The starting design is an antibody Fv modelled against a mostly loop-built surface of a YbhB/YbcL family Raf kinase inhibitor-like protein. Every structure and binding verdict here comes from computation rather than experiment.

Target sequence: MKLKSEDFVDNGSIPSEFTCDGRDVSPQLSWEDVPEKTKSFALAVTDPDCPIGTWIHWLVYDISKDMREIERESLPEGTKEVDNDFGKKSYGGPCPPSGTHRYFFTLYALDTEHLEGVNKRNFIEKVEKHTIEKAEIKGLYRRQ

Starting design: VH: QITLKESGPTLVKPTQTLTLTCTVSGFSITEYIIHWIRQPPGKALEWLGVINDKGDTLYNAAFMSRLTITKDNSKNQVVLTMNNMDPVDTATYYCARSTQYELYFQYWGQGTLVTVSS VL: DIQMTQSPSSLSASVGDRVTITCKASQDIGENVAWYQQKPGKAPKLLIYDADERFTGVPDRFSGSGYGTDFTFTISSLQPEDIATYFCQQYTSFTYTFGQGTKLEIK

Co-folded model of the target and the binder:
């Protein structure tokens, strides 16, 4: 499975439009080479470089097995979100307090159609129990 | 039992450097995040800064020019150093613990009052 | 910095009364509010986190609500042991900030 974006390349800079210095909207994501047994997808966007701890920017689950793209500033019907570390059930863009931070966009192909009882604290554990395969790209951002 | 305890001088003269030590037990500072927070008498709490499990720091911009937070993993201690103390820095100083997922403060030290006067 | 403006600054009420305290954030912080009780000479005690979640062991008379910029903390039936200062904290930004506090007294 491969994950990519029209808006940044792996190990490349994330445009300010998708950050707290701009419109703070989610970037486009697309994927291919999906495992045949896949019943849904989940997505996590995290920053491990925050001194306060790994910062959760976006948690998404119940993405339809037929999806191969998430458009900018959008989610497919039936897709669900969990609170991020900004306290919102939405994308929160890069906003590093200092320096250049790494932002990991991790897509999980799952063997179940739906997840139950998901929250910020248990998201990764529940997702990993059902993961067939994952794909990841990393964006970089430094405050403007 | 999880505990945090602040220790150091309770009286400091203007312009002197304050050094406070937070000694913790019941957990390791190699696994948890320690904050320094102060409360001037009768006023709101002020967050000063943080040191994480890896030793990375983040400081409140209002204090960063005179504030240093360090740690000694072998002693399970976190040290606050604050230069050029002024009478307005008179406050009760707390250390507190957070995790990477729970960004509010369940565990606090008892606090130590530091008076800055001539 | 995100400012937390708390109201009222002091409050006097009778045992059994409903008490309401508010915090207003200077920008949208989602649900990232905690509420603390602080008795004189003591460290703060966490009561409410994520705007409306009661921390373990906290009595049911304490509750919170709100989202975005406007948050409310409620004591449904005031008890004598609830004499304290109460304050909010935001944790959406990397610089944590606190409300100035509401001193609660029993008349």
């Amino acid at each position: 499975m491969k994950l990519k974006s029209e808006d940044f390349v792996d190990n490349g800079s994330i445009p300010s439009e998708f950050t707290c210095d701009g419109r703070d909207v989610s970037p486009q994501l697309s994927w291919e080479d999906v495992p045949e047994k896949t019943k849904s997808f989940a997505l996590a966007v995290t920053d491990p470089d925050c001194p306060i701890g790994t910062w959760i920017h976006w948690l998404v689950y119940d993405i339809s097995k037929d999806m191969r793209e998430i458009e900018r500033e959008s989610l497919p019907e039936g897709t669900k979100e969990v609170d991020n570390d900004f306290g919102k059930k939405s994308y929160g863009g890069p906003c590093p307090p200092s320096g250049t931070h790494r932002y990991f966009f991790t897509l999980y192909a799952l063997d179940t159609e739906h997840l139950e009882g998901v929250n910020k604290r248990n998201f990764i554990e529940k997702v990993e129990k059902h993961t067939i395969e994952k794909a990841e790209i990393k964006g970089l951002y430094r405050r403007q | 039992q999880i505990t945090l305890k602040e220790s150091g001088p309770t009286l400091v003269k203007p312009t002197q450097t304050l050094t406070l030590t937070c000694t913790v037990s019941g957990f390791s500072i190699t696994e948890y995040i320690i904050h320094w927070i102060r409360q001037p008498p009768g006023k709101a709490l002020e967050w000063l800064g943080v040191i994480n499990d890896k030793g990375d720091t983040l400081y409140n911009a209002a204090f960063m020019s005179r504030l240093t937070i360090t740690k000694d993993n072998s002693k399970n201690q976190v040290v606050l150093t604050m230069n050029n103390m002024d009478p307005v820095d008179t406050a009760t100083y707390y250390c507190a613990r957070s995790t990477q997922y729970e960004l509010y403060f369940q565990y606090w030290g008892q606090g130590t009052l530091v008076t800055v006067s001539s | 910095d995100i400012q937390m403006t708390q109201s009222p600054s002091s409050l006097s009420a009778s045992v059994g009364d409903r008490v309401t305290i508010t915090c207003k954030a200077s920008q949208d912080i989602g649900e990232n509010v905690a509420w603390y009780q602080q008795k004189p000479g003591k460290a703060p005690k966490l009561l409410i986190y994520d705007a409306d979640e009661r921390f373990t062991g906290v009595p049911d008379r304490f509750s919170g609500s709100g989202y975005g910029t406007d948050f409310t903390f409620t004591i449904s039936s005031l008890q004598p042991e609830d004499i304290a200062t109460y304050f909010c904290q935001q944790y959406t930004s990397f610089t944590y900030t606190f409300g100035q506090g509401t001193k609660l007294e029993i008349k």

Numbering runs sequentially along each chain, not by an antibody scheme. Heavy-chain I33, V50, N52, D56 and L58 gather around target P51 and I52, while heavy-chain L103 rests on target W55. Light-chain F94 lies against a nonpolar patch of target C50, I52, W55 and P97. Light-chain E31, N32 and T92 hydrogen-bond to the target backbone from D85 to G87, and heavy-chain E102 and light-chain D50 form salt bridges with target R121. Each mutant is compared with its parent, the best design so far.

## Heavy-chain Q100D

Does heavy-chain Q100D give tighter, looser or unchanged binding? Looser, by prediction, so the parent stays. Both residues at this CDR-H3 position only graze target I52, G53 and T54. Aspartate is shorter and adds a charge, but the contacts do not explain the loss.

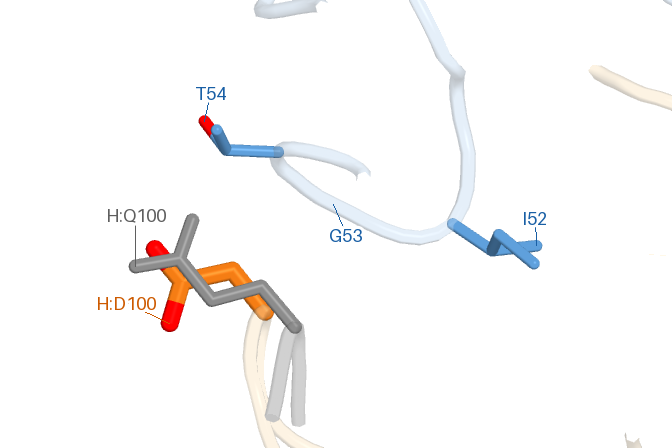
Heavy-chain Q100D beside target I52, G53 and T54, with the old side chain gray, the new one orange and target residues blue. The close-ups each come from a single predicted structure, whose polar contacts are dashed; only those that persist from model to model count as bonds in the text.

## Heavy-chain I33V, light-chain F94Y and Y96N

How should a mutant with heavy-chain I33V and light-chain F94Y and Y96N rank against the parent? Far below it in predicted binding. All three original residues reach target I52, light-chain Y96 only faintly, and the mutant cannot be placed reliably on the target. Shrinking two of them may loosen the enclosure of that side chain, though no single mutation can be blamed.

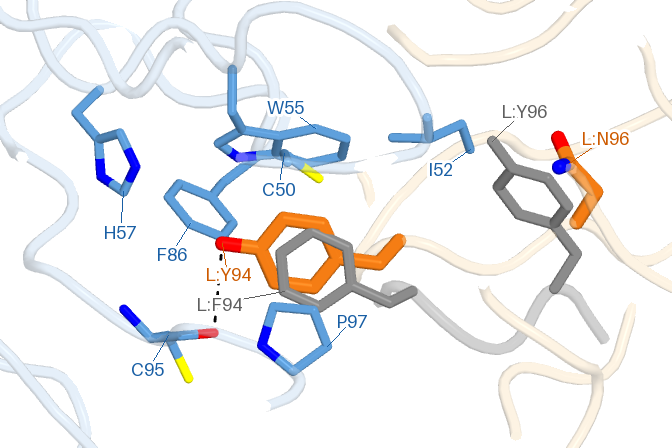
Light-chain F94Y and Y96N near target C50, I52, W55 and P97.

## Heavy-chain L103H

How would heavy-chain L103H change the interaction? It is predicted to strengthen it greatly, and this mutant becomes the parent. Leucine in CDR-H3 simply leans on target W55. Histidine keeps that contact, also meets target G53, and hydrogen-bonds to the backbone of target I52. Elsewhere, light-chain Y67 gains a hydrogen bond to the backbone of target G87. A flat ring with polar nitrogens plausibly suits a spot where tryptophan lies beside exposed backbone.

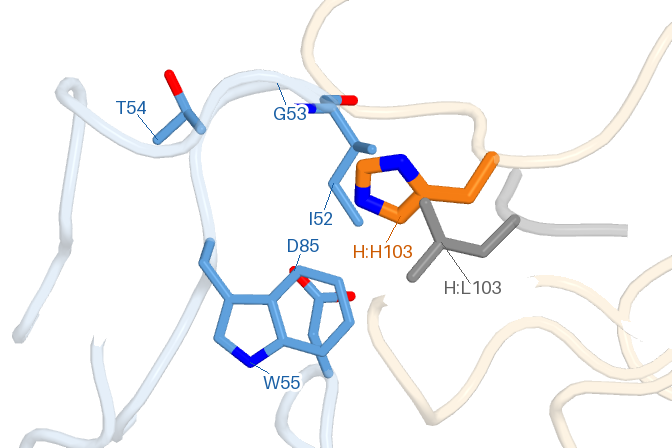
Heavy-chain L103H among target I52, G53, T54, W55 and D85.

## Heavy-chain Y104N, light-chain F94Y

Is the binder improved by heavy-chain Y104N with light-chain F94Y? It appears not; predicted binding hardly moves, and neither is kept. The new tyrosine retains the nonpolar contacts, reaches target F86 and C95, and hydrogen-bonds to the latter's backbone. Asparagine, however, gives up the old ring's contact with target R121, and heavy-chain Y101 loses its backbone hydrogen bond to that arginine. Gains and losses may cancel.

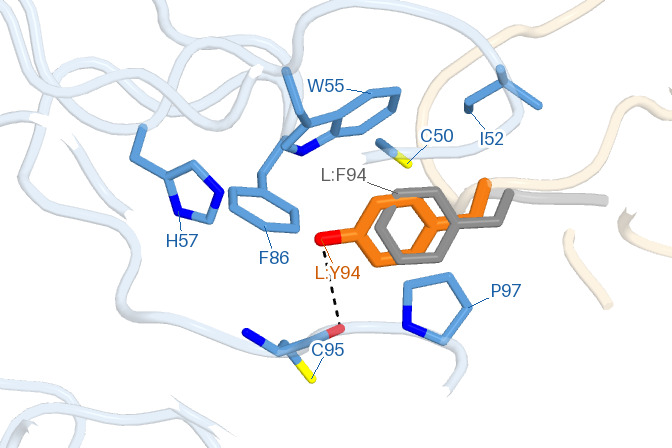
Light-chain F94Y with target C50, I52, W55, F86, C95 and P97.

## Light-chain N32W and F94M

Do light-chain N32W and F94M weaken or strengthen the association? They weaken it sharply in the model. In CDR-L1, asparagine hydrogen-bonds to target K120 and the backbone of target D85. Tryptophan instead lies against that lysine and bonds to the backbone of target N84. Methionine touches the same residues as phenylalanine, but heavy-chain N52 and light-chain Y67 lose hydrogen bonds to the target backbone. The bulky tryptophan may shift the fit, although its effect is not isolated.

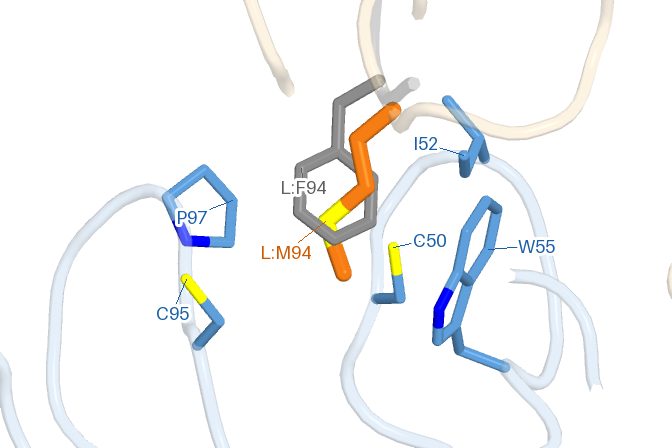
Light-chain F94M against target C50, I52, W55, C95 and P97.

## Light-chain T92W

What is the verdict on light-chain T92W: tighter, looser or the same? Much looser, as computed. Threonine in CDR-L3 touches target F86; tryptophan does too, adding a hydrogen bond to its backbone. Despite some gains elsewhere, heavy-chain V50 leaves target I52, and light-chain Y67 loses its hydrogen bond to target D83. The large ring probably fits only by disturbing the wider interface.

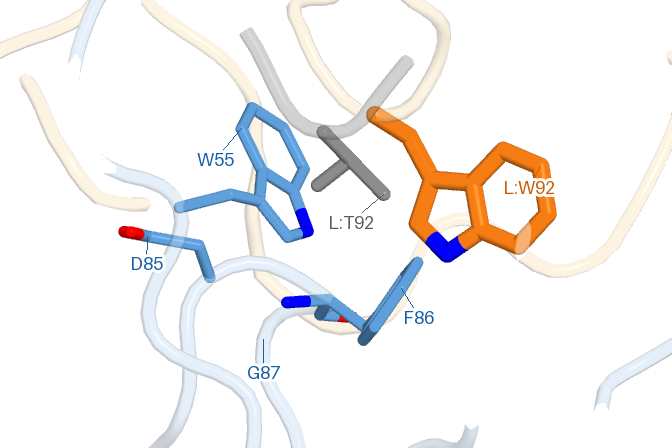
Light-chain T92W near target W55, D85, F86 and G87.

## Heavy-chain I33R, light-chain F94L

Where does heavy-chain I33R with light-chain F94L rank? Far below the parent in predicted binding, with no dependable bound structure. The CDR-H1 isoleucine skirts target P51, I52 and G53, which offer no opposite charge for a long arginine. Leucine also removes the aromatic ring beside target W55 and P97. Either change could be responsible.

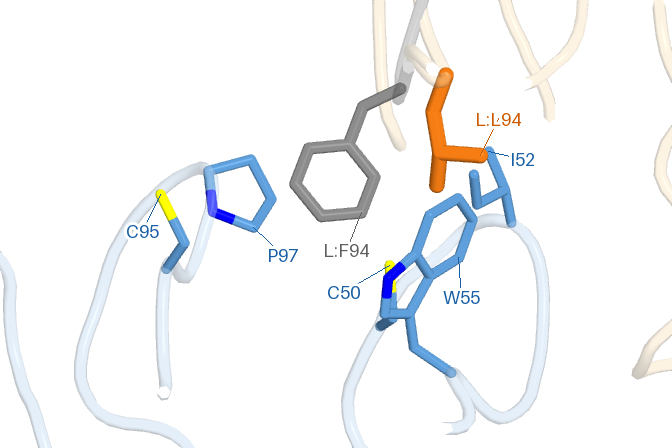
Light-chain F94L, overlaid on the parent's pose, with target C50, I52, W55 and P97.

## Heavy-chain Y101F

What would heavy-chain Y101F do to the interaction? Likely nothing, by prediction, and the parent stays. Both rings lie on target T54 and I56, and the hydrogen bond to target R121 comes from the binder's backbone. The hydroxyl on this CDR-H3 residue therefore seems dispensable.

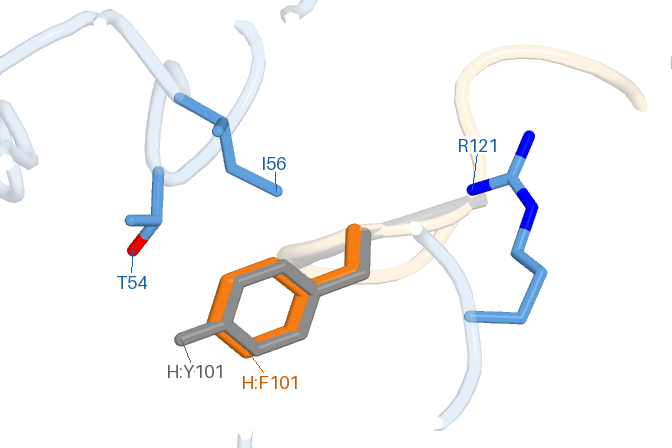
Heavy-chain Y101F beside target T54, I56 and R121.

## Heavy-chain V50I and N52V

Do heavy-chain V50I and N52V improve the binder? Apparently not; predicted binding worsens greatly, and the mutant's placement is uncertain. In the parent's CDR-H2, valine touches target P51 and I52, while asparagine rests on that proline and hydrogen-bonds to its backbone. A valine side chain cannot supply this bond, and isoleucine may crowd the loop, but the two effects cannot be separated.

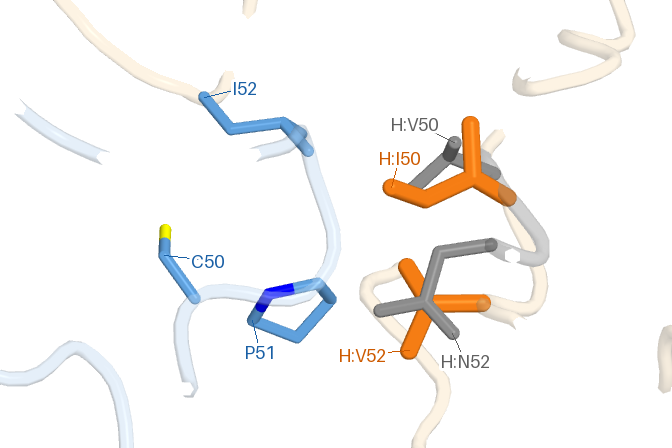
Heavy-chain V50I and N52V, overlaid on the parent's pose, with target C50, P51 and I52.

## Light-chain N32D and F94L

Is the association weakened or strengthened by light-chain N32D with F94L? It is predicted to be much weaker, and no trustworthy complex emerges. Aspartate might attract target K120, but it lacks asparagine's hydrogen-bond donor and brings negative charge near target D85. Leucine again removes the ring from the nonpolar patch. Both are plausible costs.

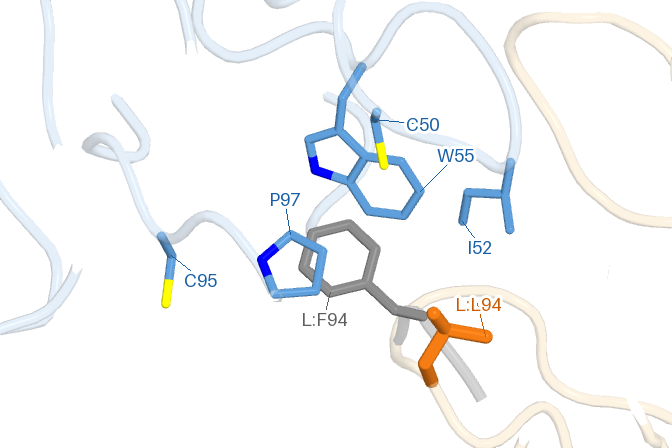
Light-chain F94L, superposed on the parent's pose, near target C50, I52, W55 and P97.

## Heavy-chain D56S, light-chain F94Y

Is binding tighter, looser or the same with heavy-chain D56S and light-chain F94Y? Tighter, the model says, and both join heavy-chain L103H in the new parent. Serine keeps aspartate's contact with target P51 without the charge. Tyrosine preserves the ring contacts and adds a hydrogen bond to the backbone of target C95. Heavy-chain K54 also no longer sits near the like-charged target R102. Any of these may help, so the credit belongs to the pair of mutations.

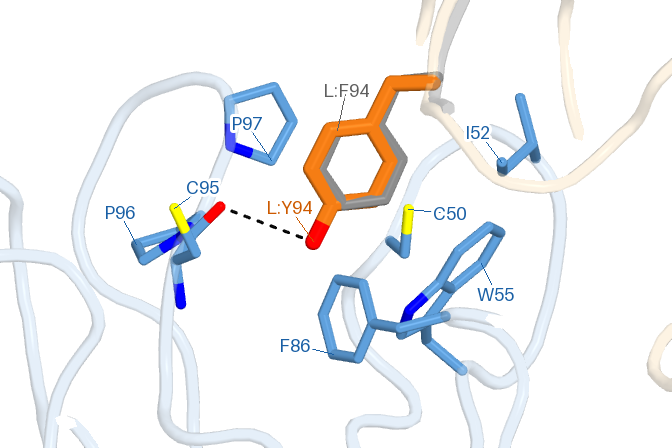
Light-chain F94Y among target C50, I52, W55, C95 and P97.

## Heavy-chain Y101F, light-chain S93G and Y94F

How does heavy-chain Y101F with light-chain S93G and Y94F rank? About level with the parent in predicted binding, so none is kept. Heavy-chain F101 holds the same contacts, and glycine, like serine, only brushes target I52 and W55. Light-chain F94 loses the hydrogen bond to target C95 but still covers the patch, suggesting that this bond is not essential.

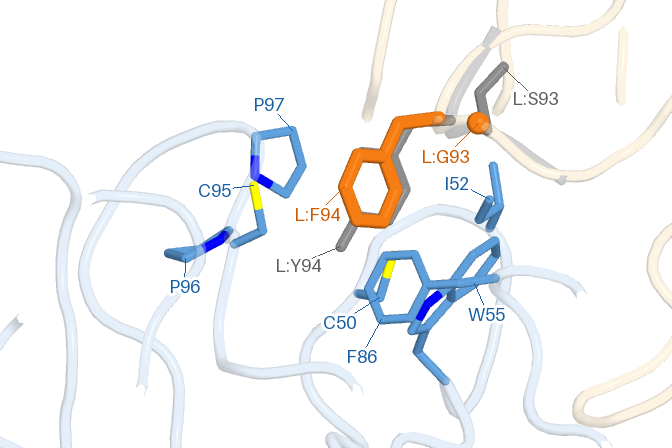
Light-chain Y94F and S93G near target I52, W55, C95 and P97.

## Light-chain S93K

How would light-chain S93K alter the interaction? It is expected to leave it much the same, and the parent stays. Serine skims target I52 and W55, while lysine skims target W55 and F86. This CDR-L3 position seems too lightly engaged for length or charge to matter much.

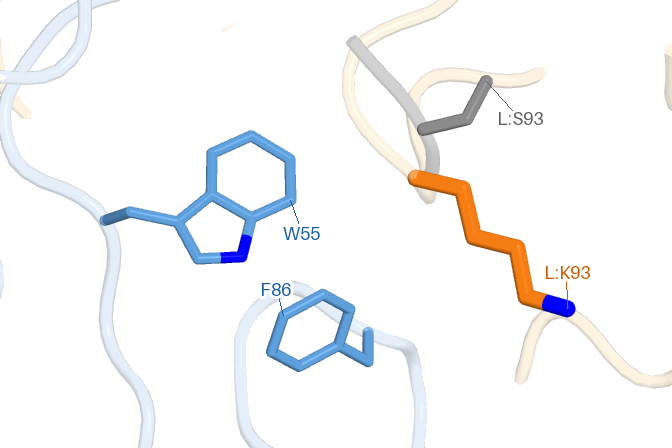
Light-chain S93K beside target W55 and F86.

## Heavy-chain S56L, light-chain Y94F

Is this binder improved by heavy-chain S56L with light-chain Y94F? It seems not; computed binding is about unchanged. Leucine touches target P51 as serine does. Phenylalanine lets go of target C95 but keeps the rest of the patch. Again, the tyrosine hydroxyl alone looks insufficient to explain the earlier gain.

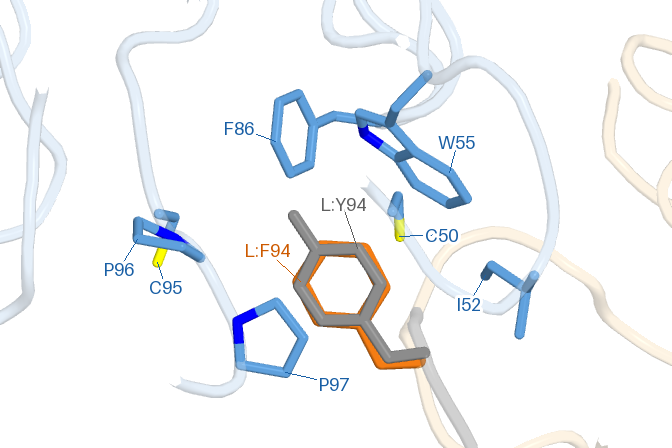
Light-chain Y94F with target C50, I52, W55, C95 and P97.

## Light-chain Y91R

Does light-chain Y91R weaken or strengthen the association? Neither, by prediction, so it is dropped. The CDR-L3 tyrosine makes only glancing contact, whereas arginine forms a salt bridge with target D85 and hydrogen-bonds to its backbone. Light-chain E31 gains salt bridges too. Yet the arginine sits near positive target K120, and heavy-chain N52, Y101 and H103 lose hydrogen bonds. The new attractions seem to be offset.

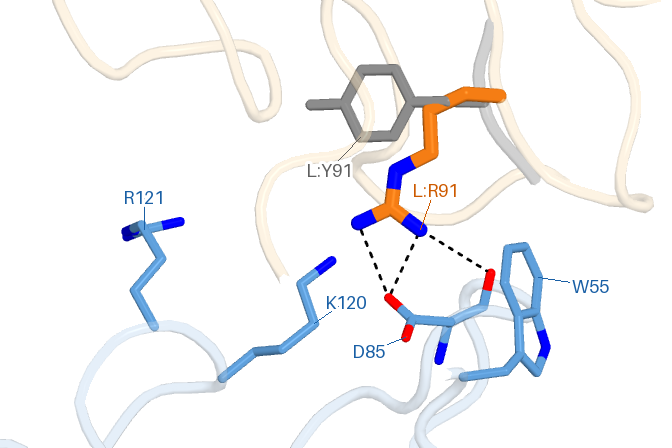
Light-chain Y91R among target W55, D85, K120 and R121.

## Heavy-chain Q100V

Does heavy-chain Q100V make binding tighter, looser or no different? About the same, as modelled, and glutamine stays. In this parent, its side chain hydrogen-bonds to both the side chain and backbone of target T54. Valine keeps only the bond between the two backbones, but adds nonpolar contact with the threonine, perhaps an even trade.

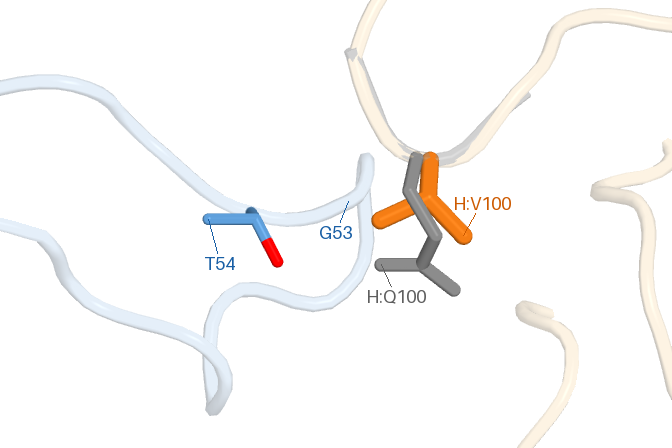
Heavy-chain Q100V beside target G53 and T54.

## Heavy-chain Q100D, light-chain V33L and Y96P

How should heavy-chain Q100D with light-chain V33L and Y96P rank? Above the parent in predicted binding, and all three are kept. Aspartate retains glutamine's hydrogen bonding to target T54 and also nestles against it. Light-chain position 33 has no lasting target contact before or after, and proline gives up tyrosine's contact with target I52. Heavy-chain Q100D alone is unfavorable in the starting design, where it hardly reaches the target. It may suit a more closely seated CDR-H3, or the light-chain mutations may reshape their loops; the contacts do not settle this.

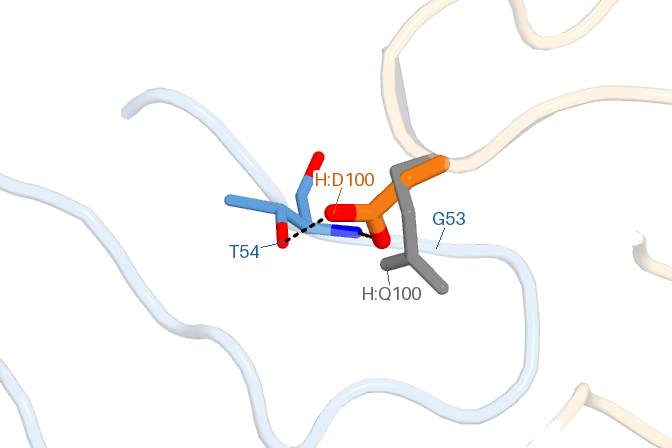
Heavy-chain Q100D next to target G53 and T54.

## What the target favors

That last mutant is the best overall, with predicted binding far better than the start and a confidently modelled interface. It carries heavy-chain D56S, Q100D and L103H, and light-chain V33L, F94Y and Y96P.

Final design: VH: QITLKESGPTLVKPTQTLTLTCTVSGFSITEYIIHWIRQPPGKALEWLGVINDKGSTLYNAAFMSRLTITKDNSKNQVVLTMNNMDPVDTATYYCARSTDYEHYFQYWGQGTLVTVSS VL: DIQMTQSPSSLSASVGDRVTITCKASQDIGENLAWYQQKPGKAPKLLIYDADERFTGVPDRFSGSGYGTDFTFTISSLQPEDIATYFCQQYTSYTPTFGQGTKLEIK

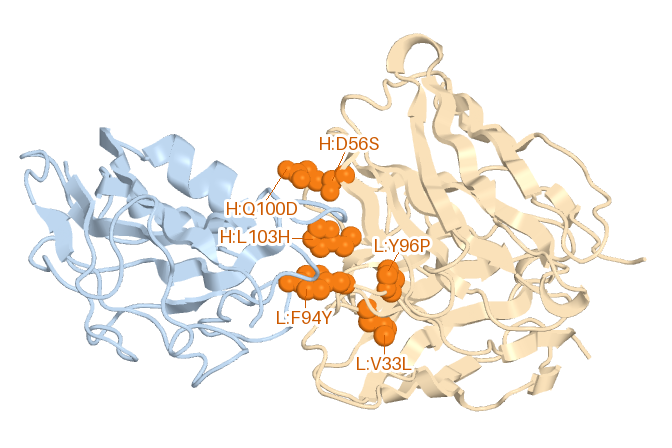
The final complex, with the target pale blue, the binder pale orange and side chains that differ from the start as orange spheres.

The predictions favor a binder that covers the target's nonpolar side chains while hydrogen-bonding to the loop backbone beside them. The clearest case is histidine at heavy-chain 103, the only single mutation to bring a gain; in the final model it rests on target G53 and W55 and bonds to target I52, T54 and D85. An aromatic ring, tyrosine or phenylalanine, suits both light-chain 94, against target C50, I52, W55 and P97, and heavy-chain 101, against target T54 and I56. Heavy-chain 100 holds target T54 partly through its backbone, and its preferred side chain seems to depend on context.

Around this core, the models favor keeping compact residues: heavy-chain V50 and N52 at target P51, light-chain N32 between target D85 and K120, light-chain T92 at target F86, and acidic light-chain D50 opposite target R121. Light-chain 93 and heavy-chain 56 tolerate more variety.

The predictions argue against tryptophan at light-chain 92. From combined mutations only, they also caution against replacing either of those asparagines, removing the ring at light-chain 94, or altering heavy-chain I33 or V50. A new hydrogen bond or salt bridge is not expected to help when it costs established contacts elsewhere.